The binder covered a helical surface of a BMERB domain-containing protein from Caenorhabditis, where nonpolar side chains lay among acidic and basic ones. It was a nanobody of 113 residues, numbered here sequentially along the chain rather than by an antibody scheme. All structures and changes in binding came from computational modelling, and none was measured.

Target sequence: MSIDRGRSGTMERRQRLHDLVDLREELRDLQANLEHEELRFADAVKKRSSIMNRTDQEDSEDEDHFLESLRITEENIHSHRQKIMEIQGKIIDKKESILSLEILVKLEENR

Starting nanobody: QVQLQESGGGLVQAGGSLRLSCAASGNTSSIFSMGWYRQAPGKEREFVAAIGTGGGTDYADSVKGRFTISRDNAKNTVYLQMNSLKPEDTAVYYCASFLETYWGQGTQVTVSS

Structure prediction before any mutation:
């Protein structure tokens, strides 16, 4: 029963290498999502700047549309901020998992 | 928990250049991306430039081609290289975390004609 330790260890290493591939792919996907959300956040911030610094003369009929446009833009900024923070947390967690597993694989190479 | 400090502002002639720096300190591991904003007299604060987590950059239309944002991760510092300066660029310049969570105190840039 214990004579199969070499084959068990090889299977465990093979599983850890497969897990590394999966984790790295998940990290790549999270990073792409983060870049996408960062672009949407930047677009919303630029739109807010444009709205806040309009040179147009405002009248009472346009004021309600102006205030609604600003409100919607601030809600978008907030929504994208929350999504970015969530993705950043997942990236940190994923990187920690990858590093831990890389250390185990490295130790097996040097035993 | 994060402190941001701008430097490099000053008085410059139109057509000149300045380089602003923003150094981050404290719990900087929570900051993935940074940006620059400015507020001119009589106007609201506006977006100028940002550098995202992956190094992608974005600029306000009014500064594209003249300003360049860059980052030195080893120093936790973000730069704004401002070329071909115009009197319209006169403002207090603020660095901020990209998500606008942390803000510096601002540095004055004055462009004389």
């Amino acid at each position: 029963m214990s004579i199969d330790r070499g084959r068990s260890g090889t299977m465990e290493r093979r599983q850890r290498l497969h897990d590394l591939v999966d984790l790295r792919e998940e990290l790549r996907d999270l990073q792409a999502n983060l870049e996408h959300e960062e672009l949407r956040f930047a677009d919303a911030v630029k739109k807010r700047s444009s709205i806040m610094n309009r040179t147009d003369q405002e009248d009472s009929e346009d004021e309600d549309h102006f205030l609604e446009s600003l409100r919607i833009t601030e809600e978008n900024i907030h929504s994208h901020r929350q999504k970015i923070m969530e993705i950043q947390g997942k990236i940190i967690d994923k990187k920690e998992s990858i590093l831990s597993l890389e250390i185990l694989v490295k130790l097996e190479e040097n035993r | 928990q994060v402190q941001l400090q701008e430097s490099g502002g000053g008085l410059v002639q139109a057509g000149g250049s300045l380089r602003l720096s923003c150094a981050a300190s404290g719990n900087t591991s929570s900051i993935f991306s940074m940006g620059w904003y400015r507020q001119a007299p009589g106007k609201e604060r506006e977006f100028v430039a940002a550098i995202g987590t992956g190094g992608g950059t974005d600029y306000a239309d009014s500064v594209k081609g003249r300003f360049t944002i860059s980052r030195d991760n080893a120093k936790n510092t973000v730069y704004l290289q401002m070329n071909s300066l115009k009197p319209e660029d006169t403002a207090v310049y603020y660095c901020a975390s990209f998500l606008e969570t942390y803000w510096g105190q601002g540095t004055q840039v004055t462009v004389s004609s």

At the start, the binder's CDR2 lay along target L34, E38, A42 and K46, while CDR3 reached F41, R81 and I84. CDR1 touched target Q88 and I92, and framework residues covered the stretch from V45 to N53. Each variant was made from the best design so far, called the reference, and compared with it.

Mutating L to S at position 99 was predicted to destabilize the complex greatly. In CDR3, the leucine had packed against target F41, R81 and I84, with a backbone hydrogen bond to R81. The serine variant could not be placed reliably on the target, possibly because a small polar side chain suited this largely nonpolar patch poorly.

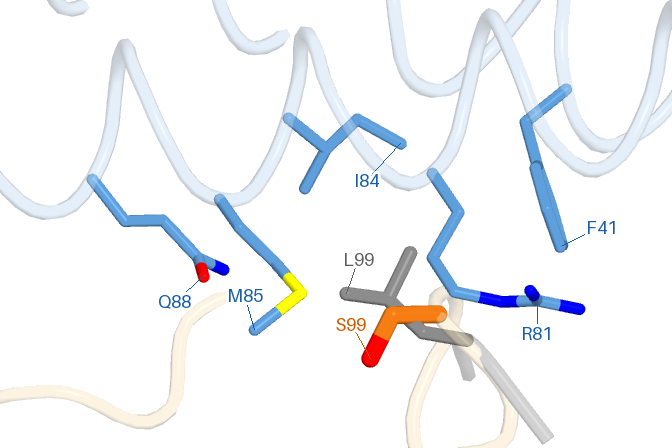
L to S at position 99 near target F41, R81 and I84, with the old side chain gray, the new one orange and target residues blue. The close-ups each come from a single predicted structure, whose polar contacts are dashed; the text counts only contacts that most of the models share.

F to L at position 32, together with G to A at position 54, yielded a binder predicted to be about equivalent to the reference. The binder's F32 had rested on target Q88 and I92, and leucine kept only Q88. G54 had grazed target E35 and E38, while alanine made no lasting contact. The pair was not kept.

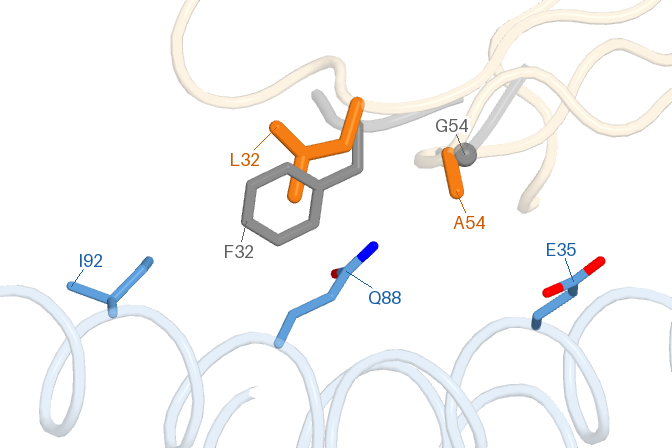
F to L at position 32 and G to A at position 54, with target E35, Q88 and I92.

Given S to I at position 33 and L to E at position 99, the model expected sharply diminished binding. It found no dependable pose. The binder's S33 had only brushed target E38, whereas L99 had packed beside F41 and I84. A charge in that nonpolar setting was a plausible cause, even with target R81 nearby, but the isoleucine could also have contributed.

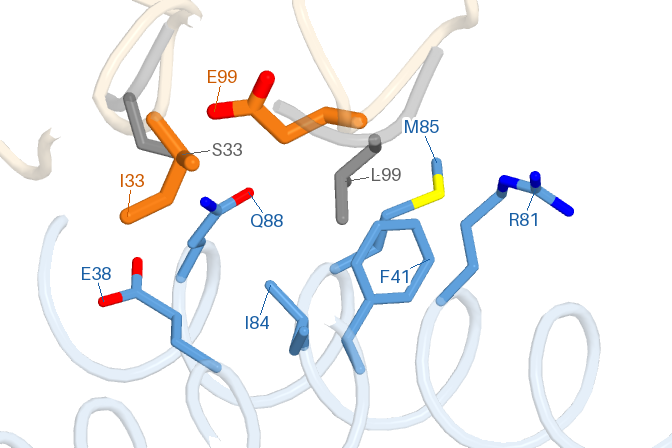
S to I at position 33 and L to E at position 99, laid onto the reference pose near target E38, F41, R81 and I84.

Changing F to R at position 98 strongly destabilized the modelled complex. The phenylalanine had lain against target E38, F41 and A42, and with arginine the binder's placement became uncertain. Although E38 offered an opposite charge, the long, charged side chain may have been hard to accommodate beside F41 and A42.

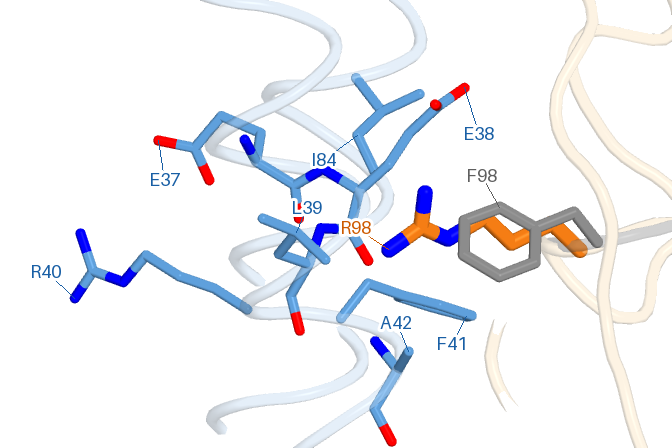
F to R at position 98, laid onto the reference pose near target E38, F41 and A42.

G to A at position 52 yielded a tighter predicted binder, which became the reference. Glycine had scarcely reached target E38, but alanine packed on both E38 and L39. The backbones of binder G54 and G56 gained hydrogen bonds to target E35, and framework F47 gained packing on target A42. The added methyl group probably filled a small gap and helped seat CDR2 against the helix.

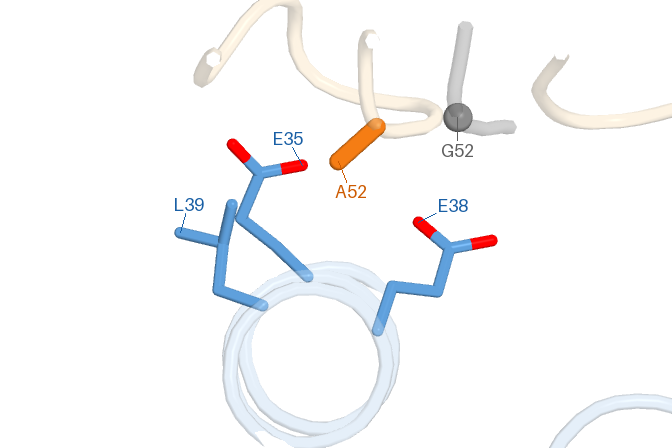
G to A at position 52, with target E35, E38 and L39.

With A to K at position 52 and Y to D at position 59, the model expected much weaker binding. Lysine packed on target E38 but lost L39, and the new E35 hydrogen bonds and the packing of binder F47 on A42 disappeared. Aspartate hardly touched target K46, to which the backbone of Y59 had been hydrogen bonded. Lysine may have been too large for the gap, though the two effects were not separated.

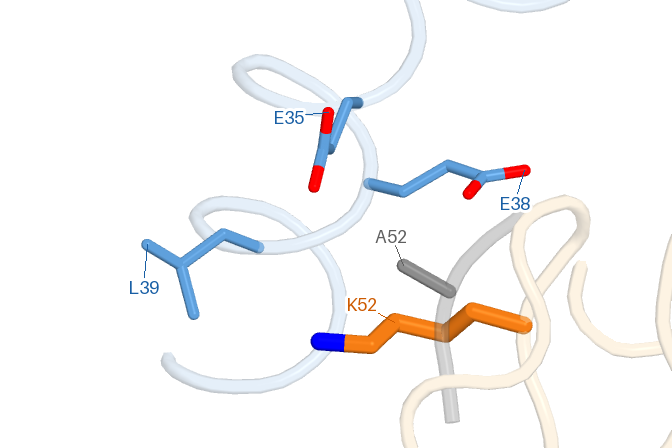
A to K at position 52, with target E35, E38 and L39.

Combining G to A at position 56 with L to R at position 99 was predicted to destabilize the complex severely. No credible pose remained. The backbone of binder G56 had bonded to target E35, and L99 had packed on F41, R81, I84 and M85. Arginine would have brought a positive charge to that patch, next to R81, although the alanine could also have disturbed CDR2.

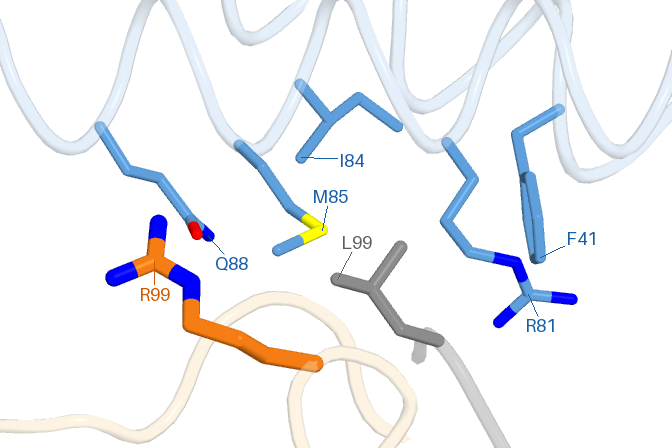
L to R at position 99, laid onto the reference pose near target F41, R81, I84 and M85.

S to F at position 29 and F to Q at position 98 yielded a binder predicted to be tighter, and both were carried forward. Neither residue at position 29 had a steady contact with the target. Glutamine kept the phenylalanine's packing on target E38 and F41, gave up A42, and added a hydrogen bond to the E38 backbone. Binder S33 also began to pack on E38. The contacts pointed toward glutamine, whose neutral amide can both donate and accept hydrogen bonds, but it was never tested alone.

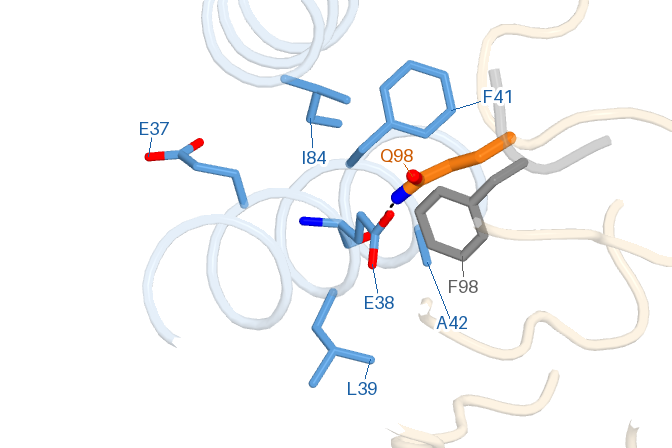
F to Q at position 98, with target E38, F41 and A42.

Given F to S at position 32 and G to N at position 54, expected binding fell steeply. The binder adopted a different pose. Position 32 made only marginal contact before and after, while asparagine bonded to the backbone of target A42 in place of the glycine's backbone bond to E35. The contacts did not reveal which mutation had caused the shift.

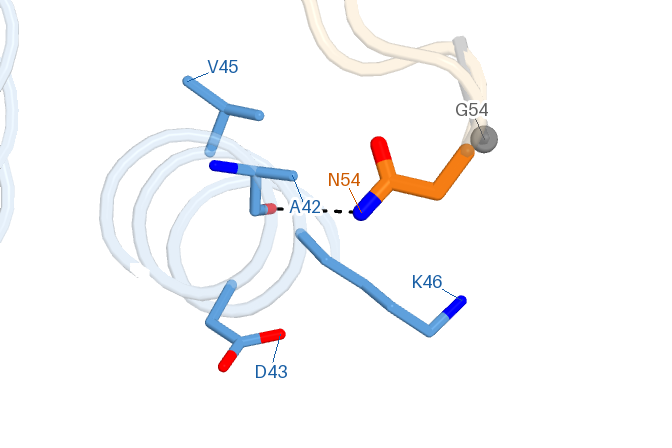
G to N at position 54, with the reference laid onto the new pose near target A42, D43, V45 and K46.

Changing D to L at position 58 and L to F at position 99 stabilized the predicted complex, making this the new reference. The aspartate had formed a salt bridge with target K46 but sat close to the like charge of D43. Leucine packed on A42, D43 and K46, and binder D61 took over the salt bridge. At position 99, phenylalanine lost the backbone bond to target R81 but added F41 to the packing on R81, I84 and M85. Relief of charge repulsion and broader nonpolar contact could both have helped, apparently outweighing the packing lost by binder F47 on A42 and Q98 on E38.

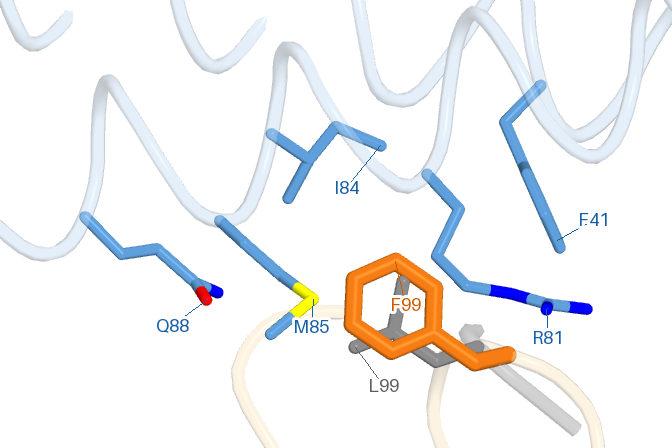
L to F at position 99, with target F41, R81, I84 and M85.

F to I at position 99 with E to K at position 100 yielded a looser predicted binder. Isoleucine retained only target I84 from the patch the ring had covered, and lysine lost the glutamate's packing on V45. Binder Q98 gained packing on target F41 but lost its hydrogen bonds to E38 and Q88. Either the branched side chain or the charge reversal may have unsettled CDR3.

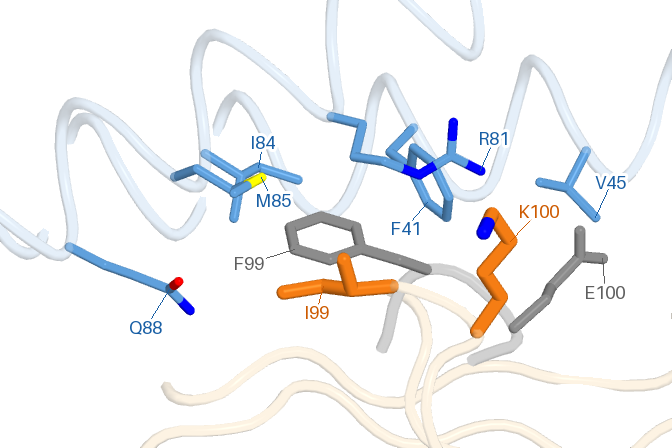
F to I at position 99 and E to K at position 100, with target F41, V45, R81 and I84.

For S to F at position 33 and L to F at position 58, the model expected greatly diminished binding. F33 extended the serine's contact with target E38 to F41 and A42, while F58 kept A42 and traded D43 and K46 for L39. Despite further new packing elsewhere, binder A52 lost target L39, G54 lost its bond to E35, and F32 left Q88. The added bulk may have pushed CDR2 out of its close fit.

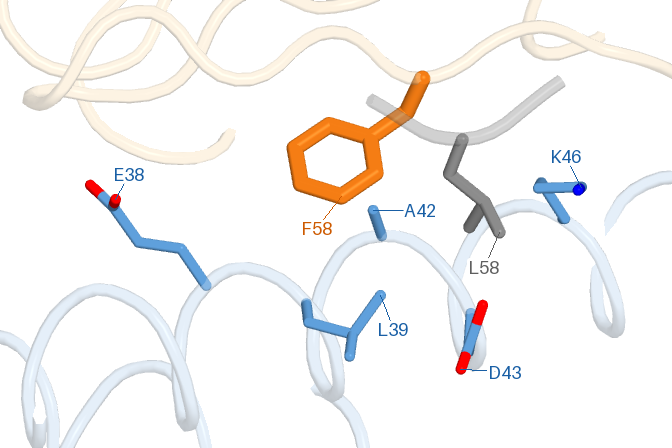
L to F at position 58, with target L39, A42, D43 and K46.

Mutating F to K at position 32 and T to Y at position 53 destabilized the modelled complex. Lysine only skimmed target E38 and Q88, where phenylalanine had packed on Q88. Tyrosine kept the backbone hydrogen bond to E38 but lost the one made by the threonine side chain. That short hydroxyl group may have mattered, and a new backbone bond from binder S33 to E38 evidently did not make up for the losses.

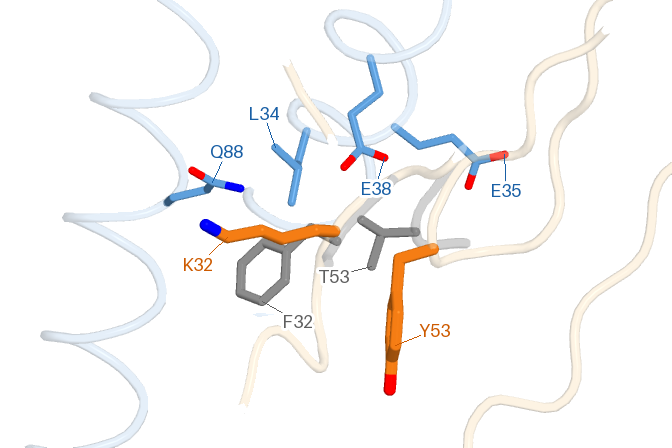
F to K at position 32 and T to Y at position 53, with target L34, E35, E38 and Q88.

F to Q at position 32 and G to Y at position 54 yielded predicted binding on a par with the reference, which was retained. Glutamine lost the packing on target Q88. Tyrosine gave up the backbone bond to target E35 but packed against target Q31 and hydrogen bonded to it. Gains and losses may have cancelled, and position 54 evidently had room for a large side chain.

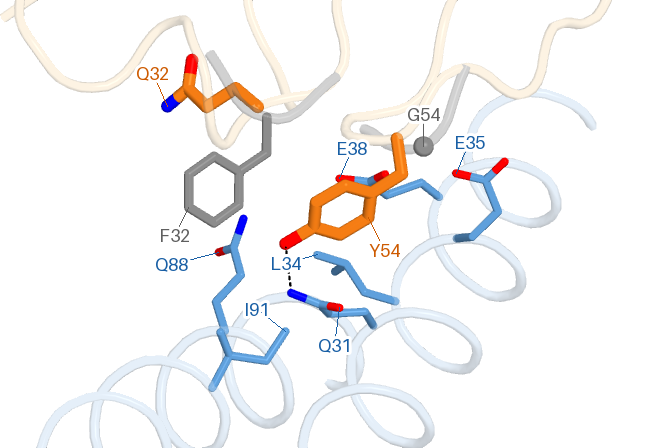
F to Q at position 32 and G to Y at position 54, with target Q31, E35 and Q88.

Given G to R at position 54 and F to A at position 99, the model expected diminished binding. Arginine kept the backbone bond to target E35, added a salt bridge to it, and packed on target Q31, A32 and E35. Alanine still touched F41 and R81 and made a backbone bond to R81, but no longer reached I84 or M85. Binder Q98 also lost its bond to target E38. Uncovering the nonpolar patch probably cost more than the new contacts returned.

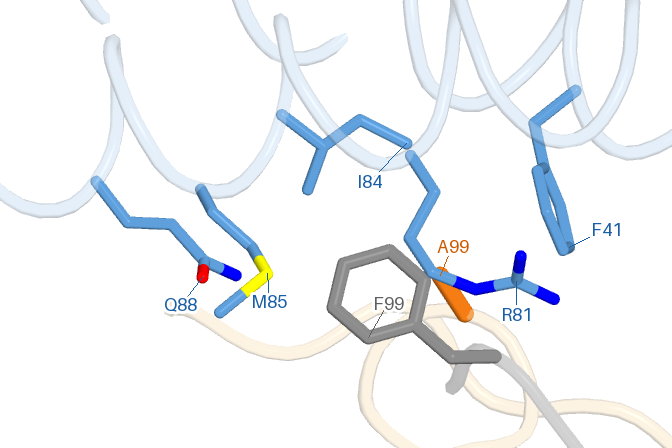
F to A at position 99, with target F41, R81, I84 and M85.

Changing L to N at position 58 and F to G at position 99 was predicted to destabilize the complex. Asparagine kept target A42 and hydrogen bonded to D43, but lost the leucine's packing on D43 and K46. Glycine replaced all of the ring's packing with a backbone bond to target R81. Both mutations removed nonpolar surface, which likely explained the decline, though their shares were unknown.

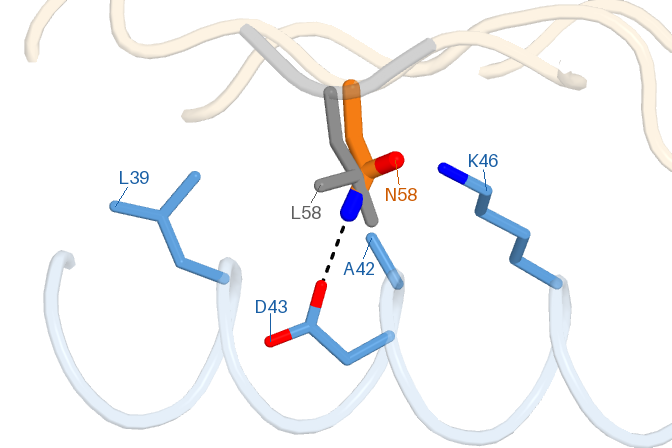
L to N at position 58, with target L39, A42, D43 and K46.

Y to M at position 59 yielded a binder modelled as roughly equivalent to the reference, and was not adopted. Both residues bonded to target K46 through the backbone, which probably explained the tolerance. Binder F32 lost its packing on target Q88 without an evident penalty.

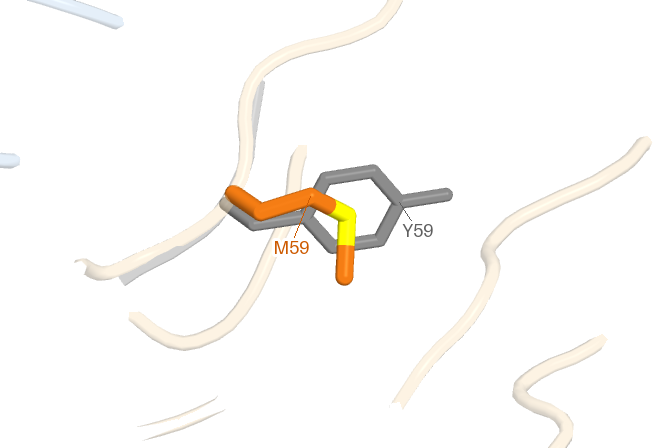
Y to M at position 59, with no target residue near enough to be drawn.

The best design overall carried S to F at position 29, G to A at 52, D to L at 58, F to Q at 98 and L to F at 99. It had a confidently modelled interface and was predicted to bind far better than the starting nanobody.

Final nanobody: QVQLQESGGGLVQAGGSLRLSCAASGNTFSIFSMGWYRQAPGKEREFVAAIATGGGTLYADSVKGRFTISRDNAKNTVYLQMNSLKPEDTAVYYCASQFETYWGQGTQVTVSS

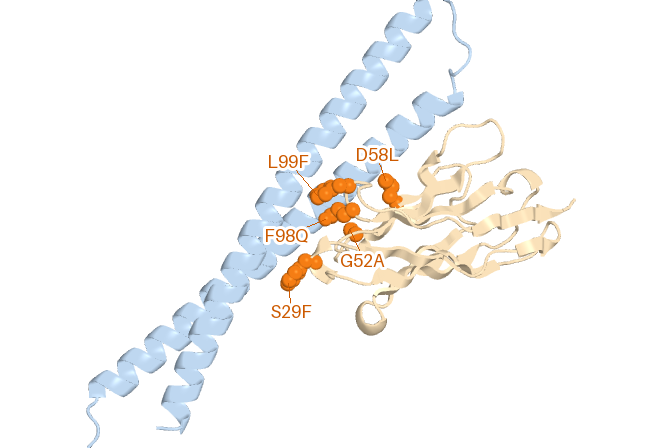
The whole final complex, with the target pale blue, the binder pale orange and the side chains that differ from the start as orange spheres.

The predictions favored a large nonpolar side chain at binder position 99, with phenylalanine covering target F41, R81, I84 and M85. Beside it, they favored neutral glutamine at 98, hydrogen bonding to target E38 and Q88. In CDR2, the preferred arrangement was a small alanine at 52 against target E38 and L39, threonine at 53 bonding to E38, and backbone bonds from 54 and 56 to E35. Leucine suited position 58, over target A42, D43 and K46, with binder D61 supplying the salt bridge. Framework Y37, E44 and F47 stayed on the target's V45 to M52 stretch and were never varied. Binder positions 32, 54 and 59 tolerated some substitutions.

The predictions argued against serine at 99 and arginine at 98, each damaging alone. Charged or very small residues at 99, lysine at 52, tyrosine at 53 and phenylalanine at 33 and 58 also looked best avoided, although that evidence came only from paired mutations. Of the mutations kept, only alanine at 52 improved predicted binding in a test of its own.